The target is dihydroneopterin aldolase from Methanonatronarchaeia.

Target sequence: MNSKIEDSGLFSGNVGDGERCCFELGISLATVFHQFVGTPVGLDSVSEVEKAIETSVCEQPFVIDVKIEISRDEWDGYSSLKPEEINAWVTVSYNDVTVYGRLSFVEELDYPLMWIEEKEVK

Starting binder sequence: MDREEFIKIIKKYLKILPKINPNLTEDDLEDNVYVFFGALQIASGEGPEEILEIFNEFFDEILKSL

Predicted structure:
């Protein structure tokens, strides 16, 4: 899907490198939430689940760094990963632009919010 | 979800962002429109052509609401 957009050149004419970088960030942040919520996790597996998400998302085009924290108040056995438990930091680079993004659950939305923390142009 | 519902959700998110990070500039908010469209591609399961069509139809409206 990302490669189809890239191959078609749909963003090259009217969308700058910074804007394309932000679009790719949105894809990566949403992948963390939509692909991994519901994954079974327990205290003994949480570190491996965090690393699995990091590795999987970091394989996506333009993603250069991923950090995942799964936070749960009580580790009472083995249960599905919930939206409010995921925090993500994703770094995306496209050409000379690097964008640092965040995902964190927002109670007002009852849903994770995805946003830019910083954008760098070399 | 229809196209107008997507746009309502994006506008809601853009109103909440300054509460989460009050240091965001208008340029940061505009950049975040692109983040939300990337996220909607994943959330909707639509192909990139559908997302770009929605983007082209509503982008100026969303920016004016900022």
């Amino acid at each position: 899907m990302n490669s189809k957009i890239e191959d078609s050149g749909l963003f090259s004419g009217n969308v700058g490198d910074g804007e394309r970088c932000c679009f790719e960030l949105g894809i990566s942040l949403a992948t963390v939430f939509h692909q991994f919520v519901g994954t079974p996790v327990g205290l003994d597996s949480v570190s491996e689940v965090e690393k699995a998400i990091e590795t999987s998302v970091c394989e996506q085009p333009f993603v250069i760094d991923v950090k995942i924290e799964i936070s749960r108040d009580e580790w009472d056995g083995y249960s599905s990963l919930k939206p409010e438990e995921i925090n993500a930091w994703v770094t995306v680079s496209y050409n000379d632009v690097t964008v640092y993004g965040r995902l964190s659950f927002v109670e007002e939305l009852d849903y994770p919010l995805m946003w830019i923390e910083e954008k760098e142009v070399k | 979800m229809d196209r107008e519902e997507f746009i309502k959700i994006i506008k809601k998110y853009l109103k909440i962002l300054p509460k989460i990070n009050p240091n965001l500039t208008e340029d940061d908010l505009e950049d975040n429109v692109y983040v939300f469209f990337g996220a909607l591609q994943i959330a909707s399961g639509e192909g990139p052509e559908e997302i770009l069509e929605i983007f082209n139809e509503f982008f100026d409206e969303i920016l004016k609401s900022l």

Every structure and every effect on binding described here came from computation, not from experiment.

The first design made the change Q41W in the binder's second helix, where glutamine had rested against the target's M1. Scored against the target, the variant showed a predicted loss in affinity. Tryptophan reached target K4, I5, S8 and F23, but binder I51 left F23 and binder N32 lost its hydrogen bond to the backbone of target M114. The bulky ring probably made its contacts at the expense of the fit elsewhere.

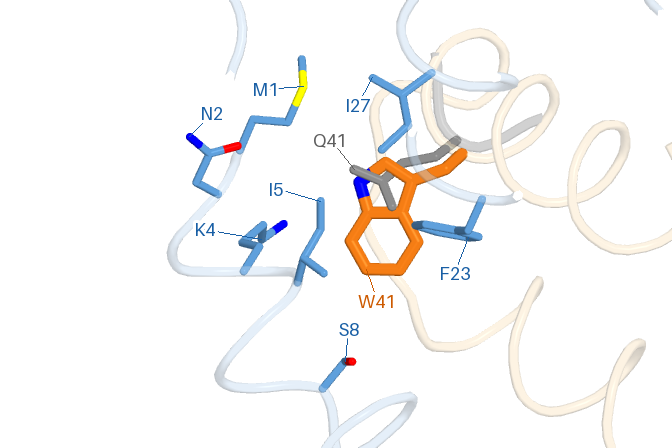
Q41W near target M1, K4, I5, S8 and F23, with the old side chain in gray, the new one in orange and target residues in blue. Here and below, any dashes link polar atoms that lie close in one sampled model; a bond that most other predictions lack is treated as absent in the text.

The neighboring change, I42Q, replaced an isoleucine that lay against I27, A30 and H34 on a target helix. Predicted binding was weakened relative to the best design so far, still the starting sequence. Glutamine kept I27 and A30 but exchanged H34 for T31. This largely nonpolar patch likely suited a hydrocarbon side chain better than an amide.

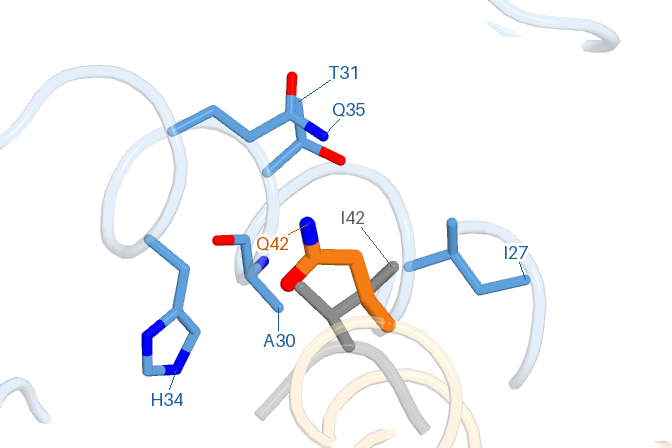
I42Q beside target I27, A30, T31 and H34.

Binder N32, also in the second helix, hydrogen-bonded to the backbone of M114 and I116 on a target strand and touched W115 and I116. Carrying N32K, the binder formed a modelled interaction far weaker than that of the best design so far. It could not be placed reliably on the target, so its contacts were unknown. A positive charge may have been costly to bury among these hydrophobic residues.

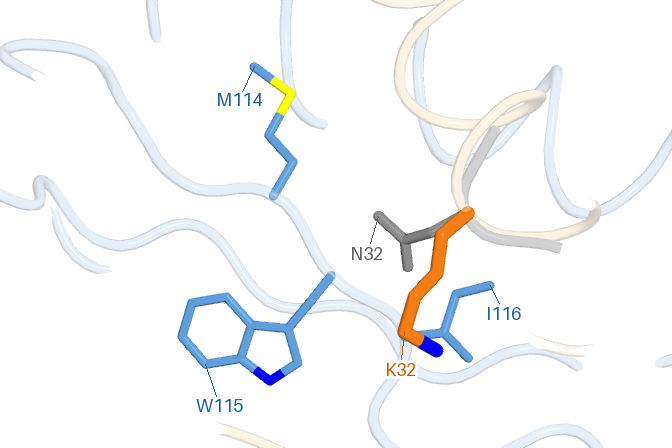
N32K with target M114, W115 and I116.

A43L enlarged a second-helix alanine that touched only target H34. This variant showed essentially no change in predicted affinity and was not kept. Leucine added contacts with target A30, F33 and Y111. There seemed to be room for it, but covering more surface brought no clear benefit.

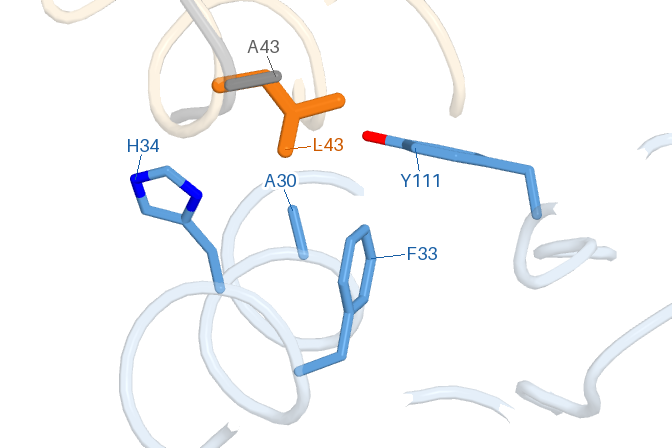
A43L among target A30, F33, H34 and Y111.

F37W altered the second-helix phenylalanine that sat against target F23. Computed binding was greatly weakened relative to the best design so far. Tryptophan kept F23 and reached L10 and F11 in a target loop, and binder I16 gained target L113. However, binder Y13 lost target L109 and Y111, and binder N32 lost its hydrogen bond to M114. The larger ring may have shifted the whole binder, loosening the other side of the interface.

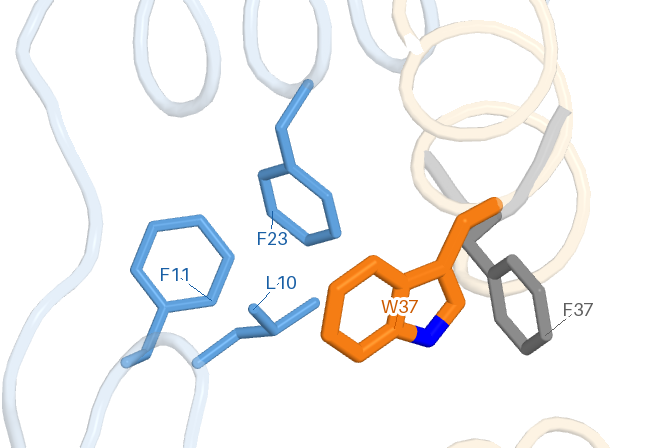
F37W next to target L10, F11 and F23.

N32M returned to the asparagine that bonded to the backbone of target M114 and I116. With methionine there, the predicted interaction roughly matched that of the best design so far, and the change was not adopted. Methionine lay against target W115 and I116 without either hydrogen bond, and the salt bridge from binder K19 to target E108 also disappeared. Nonpolar packing apparently compensated, which suggested that lysine's charge had mattered more than the missing bonds.

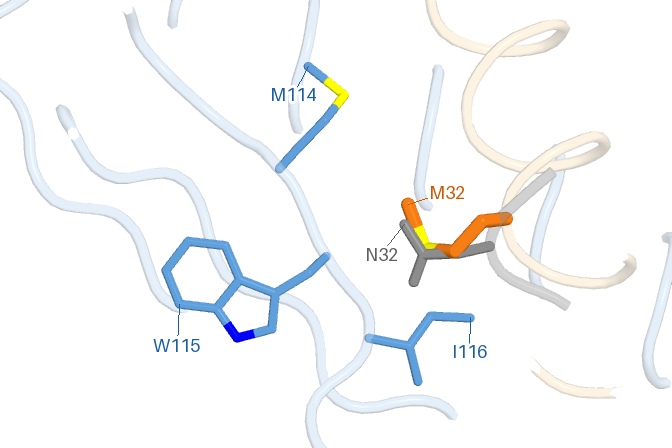
N32M alongside target M114, W115 and I116.

Binder D31, in the second helix, touched target C22 and I116 and formed a salt bridge with K119, but also lay near the like charge of E19. The variant D31E showed a loss in predicted affinity. Glutamate kept both the salt bridge and the unfavorable neighbor while losing I116, and binder N32 and V35 lost target W115 and G26, respectively. The extra length probably disturbed the packing without relieving the repulsion.

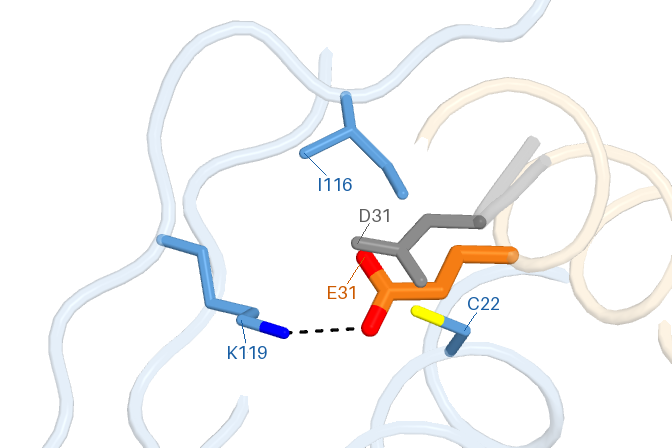
D31E with target C22, I116 and K119.

E49Y changed a glutamate in the binder's third helix that had no lasting contact with the target. Modelled binding was weakened relative to the best design so far. Tyrosine found no stable partner either, and binder L52 lost its contact with target L10. Any effect was presumably indirect.

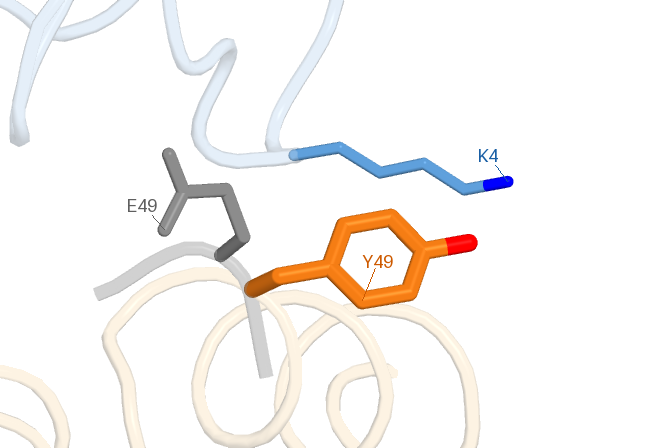
E49Y shown with target K4.

In the binder's first helix, L17 rested on L113 and W115 of the target strand. Carrying L17Y, the binder was predicted to interact far more weakly than the best design so far. No dependable arrangement of the complex emerged. A rigid ring with a polar tip may have been a poor fit for the space that leucine filled.

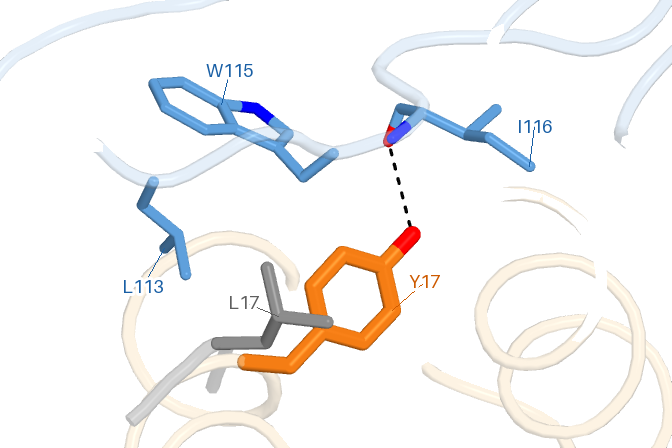
L17Y near target L113, W115 and I116.

A39M lengthened a second-helix alanine that touched target M114. Against the target, this variant showed a computed loss in affinity. Methionine kept M114 and added target A30 and Y111. Its bulk may have crowded the place where the binder's helix approached the target's helix and strand.

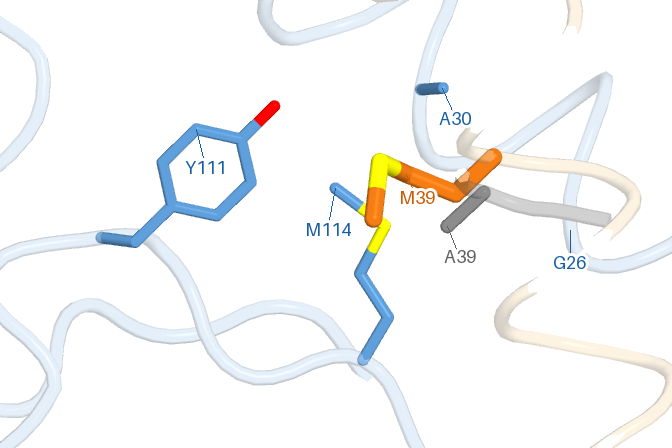
A39M among target G26, A30, Y111 and M114.

E49M offered another replacement for the third-helix glutamate that lacked a steady target partner. Predicted binding again weakened relative to the best design so far. Methionine only grazed target G9, so the contacts did not explain the result. Both replacements had removed a charge from a position that probably faced solvent.

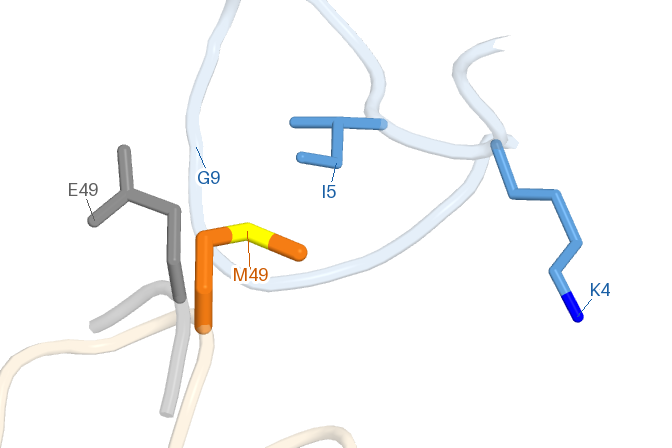
E49M near target K4, I5 and G9.

D31L replaced the aspartate that touched target C22 and I116, paired with K119 and lay close to E19. Carrying D31L, the binder formed a predicted interaction stronger than that of the starting sequence, and it became the best design so far. Leucine nestled against target G18, E19, C22 and K119. Binder N21 gained hydrogen bonds to the backbone of target I116 and E117, although binder I20 lost target L113. Removing the repulsion and adding nonpolar packing likely outweighed the lost salt bridge, consistent with the poorer result for glutamate.

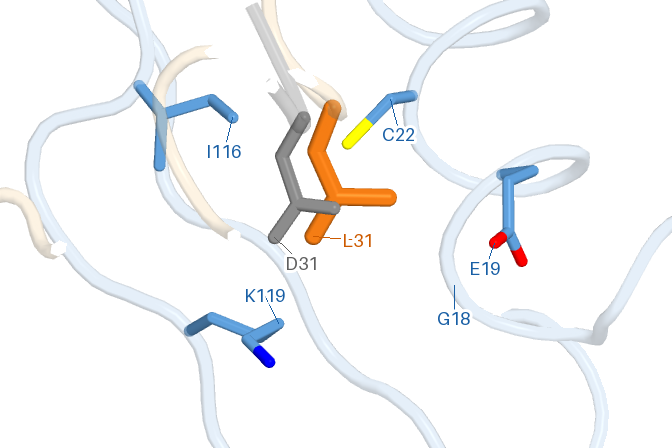
D31L among target G18, E19, C22, I116 and K119.

On the D31L background, Y13E replaced a first-helix tyrosine that contacted target L109 and L113. The variant showed a predicted gain in affinity, making the binder with both changes the best design so far and the basis for further changes. Glutamate touched the same two leucines, and binder I20 regained target L113. Removing the ring may have let the helix settle more closely, but the contacts revealed no specific role for the new charge.

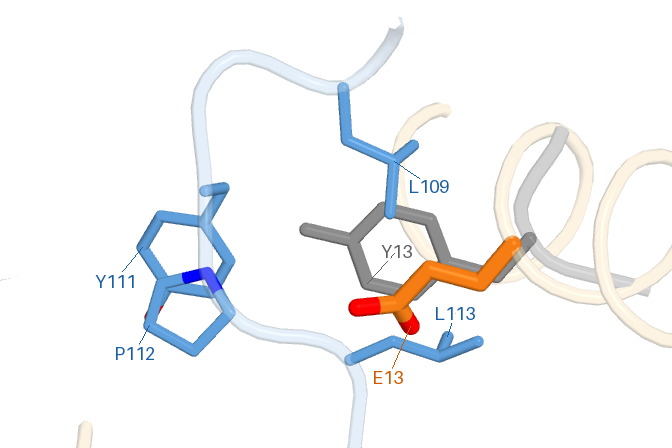
Y13E beside target L109, Y111, P112 and L113.

N21F changed the asparagine in the loop after the binder's first helix, which hydrogen-bonded to the backbone of target I116 and E117. Computed binding was much weakened relative to the best design so far. Phenylalanine, whose side chain cannot make those bonds, lay against target W115. Binder I20 lost target L113 and W115, binder L24 lost I116, and binder M1, F6 and I9 now touched target Y111. Losing the polar anchor probably let the first helix move out of position.

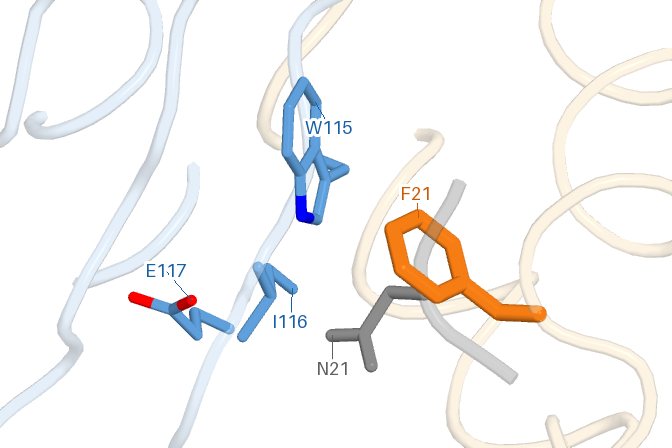
N21F with target W115, I116 and E117.

Binder V35 sat within the second helix, against target C22, M114 and I116. With V35P, the modelled interaction was far weaker than that of the best design so far. Proline kept C22 and I116 but lost M114. Binder N32 also lost its hydrogen bond to M114, and binder L24 and Y34 lost target I116 and F11, respectively. Proline lacks the backbone hydrogen that a helix needs, so it likely distorted this central segment.

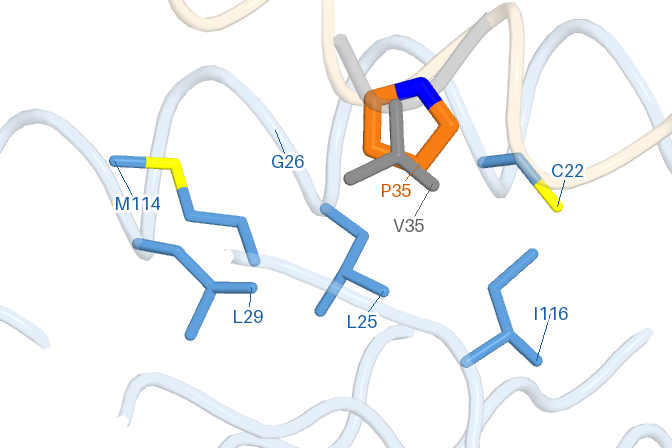
V35P among target C22, L25, G26, L29, M114 and I116.

In the best design so far, binder A39 only brushed target G26, I27, A30 and M114. The variant A39V showed a predicted loss in affinity. Valine made firmer contact with G26, A30 and M114, but binder V35 lost M114 and binder E13 lost target L109. As with methionine, the added volume seemed to act as a wedge.

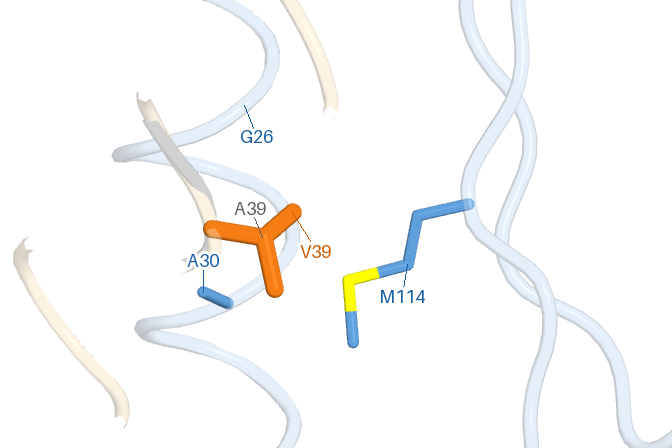
A39V facing target G26, A30 and M114.

L17M replaced the first-helix leucine, which at this stage touched only target W115. Predicted binding was weakened relative to the best design so far. Methionine reached both L113 and W115, while binder I20 gained target V106 and binder V35 gained G26. These additions did not account for the loss. Taken with the tyrosine result, it suggested a preference for leucine's compact, branched shape.

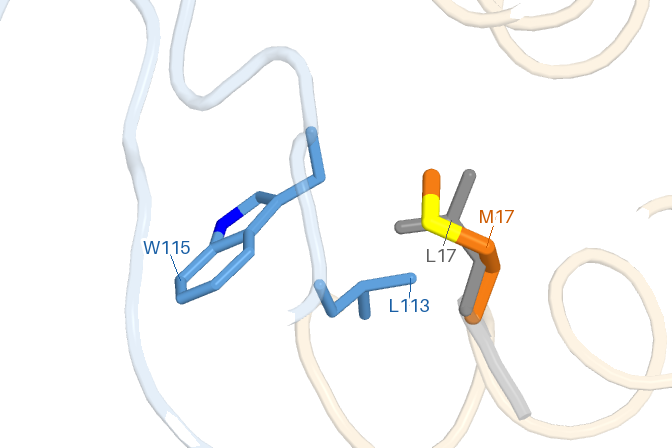
L17M against target L113 and W115.

A39T put a small polar residue in place of the alanine that skimmed target G26, I27, A30 and M114. Carrying A39T, the binder formed a computed interaction weaker than that of the best design so far. Like valine, threonine pressed on G26, A30 and M114, and binder V35 again lost M114. Since long, branched and polar replacements had all fared worse, size was the likeliest common cause.

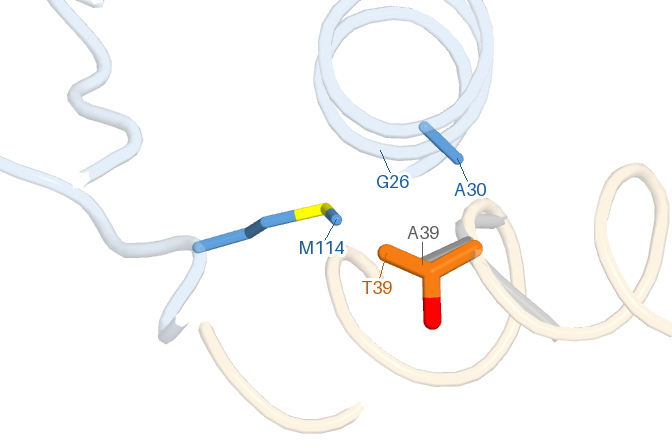
A39T facing target G26, A30 and M114.

I20L altered the branching of a first-helix isoleucine that rested on target L113 and W115. Scored against the target, the variant showed a loss in predicted affinity. Leucine made only glancing contact with target V106 and L113 and no longer reached W115. Binder L17 and P48 gained target L113 and I5, respectively, but binder L24 lost I116. The two side chains are the same size, so shape probably decided the fit.

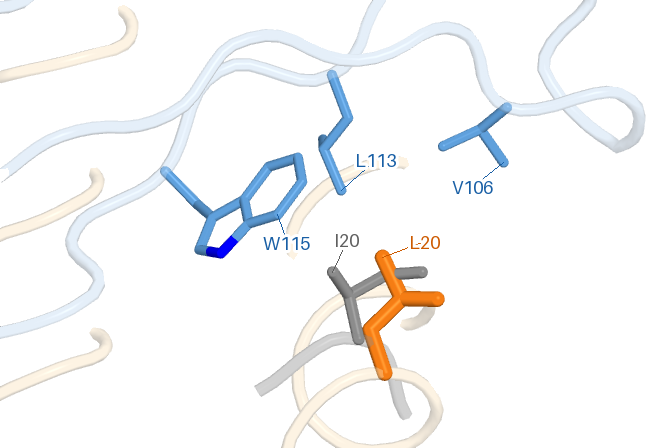
I20L near target V106, L113 and W115.

The best design overall carried D31L and Y13E. It was predicted to bind far better than the starting sequence, and its interface was modelled with confidence.

Final binder sequence: MDREEFIKIIKKELKILPKINPNLTEDDLELNVYVFFGALQIASGEGPEEILEIFNEFFDEILKSL

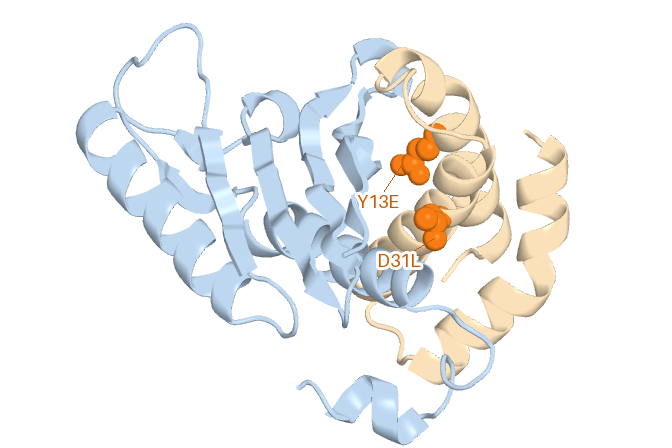
The final complex, with the target in pale blue, the binder in pale orange and the side chains that differ from the start as orange spheres.

The predictions favor a binder that covers the target's L113 to I116 strand and the neighboring helix with closely fitted, mostly nonpolar side chains. Along the strand, they favor leucine at binder position 17 and isoleucine at 20 against target W115, with asparagine at 21 bonding to the backbone of I116 and E117. Binder position 32 accepts asparagine or methionine, but not lysine. Glutamate is preferred to tyrosine at 13, beside target L109 and L113.

Along the target helix, the predictions favor leucine over an acidic residue at binder position 31, near target E19, even at the cost of a salt bridge. They also favor valine at 35 between target C22 and M114, phenylalanine at 37 against F23, alanine at 39 where space appears tight, and isoleucine at 42 against I27, A30 and H34. Binder position 43 tolerates alanine or leucine, and 49 is best left as glutamate among the residues tried.

The changes to avoid, by these predictions, are proline at binder position 35, enlargement at 39, and bulkier aromatic residues at 17, 21, 37 and 41. Extra contacts alone were a poor guide, since they often came with the loss of others across the interface.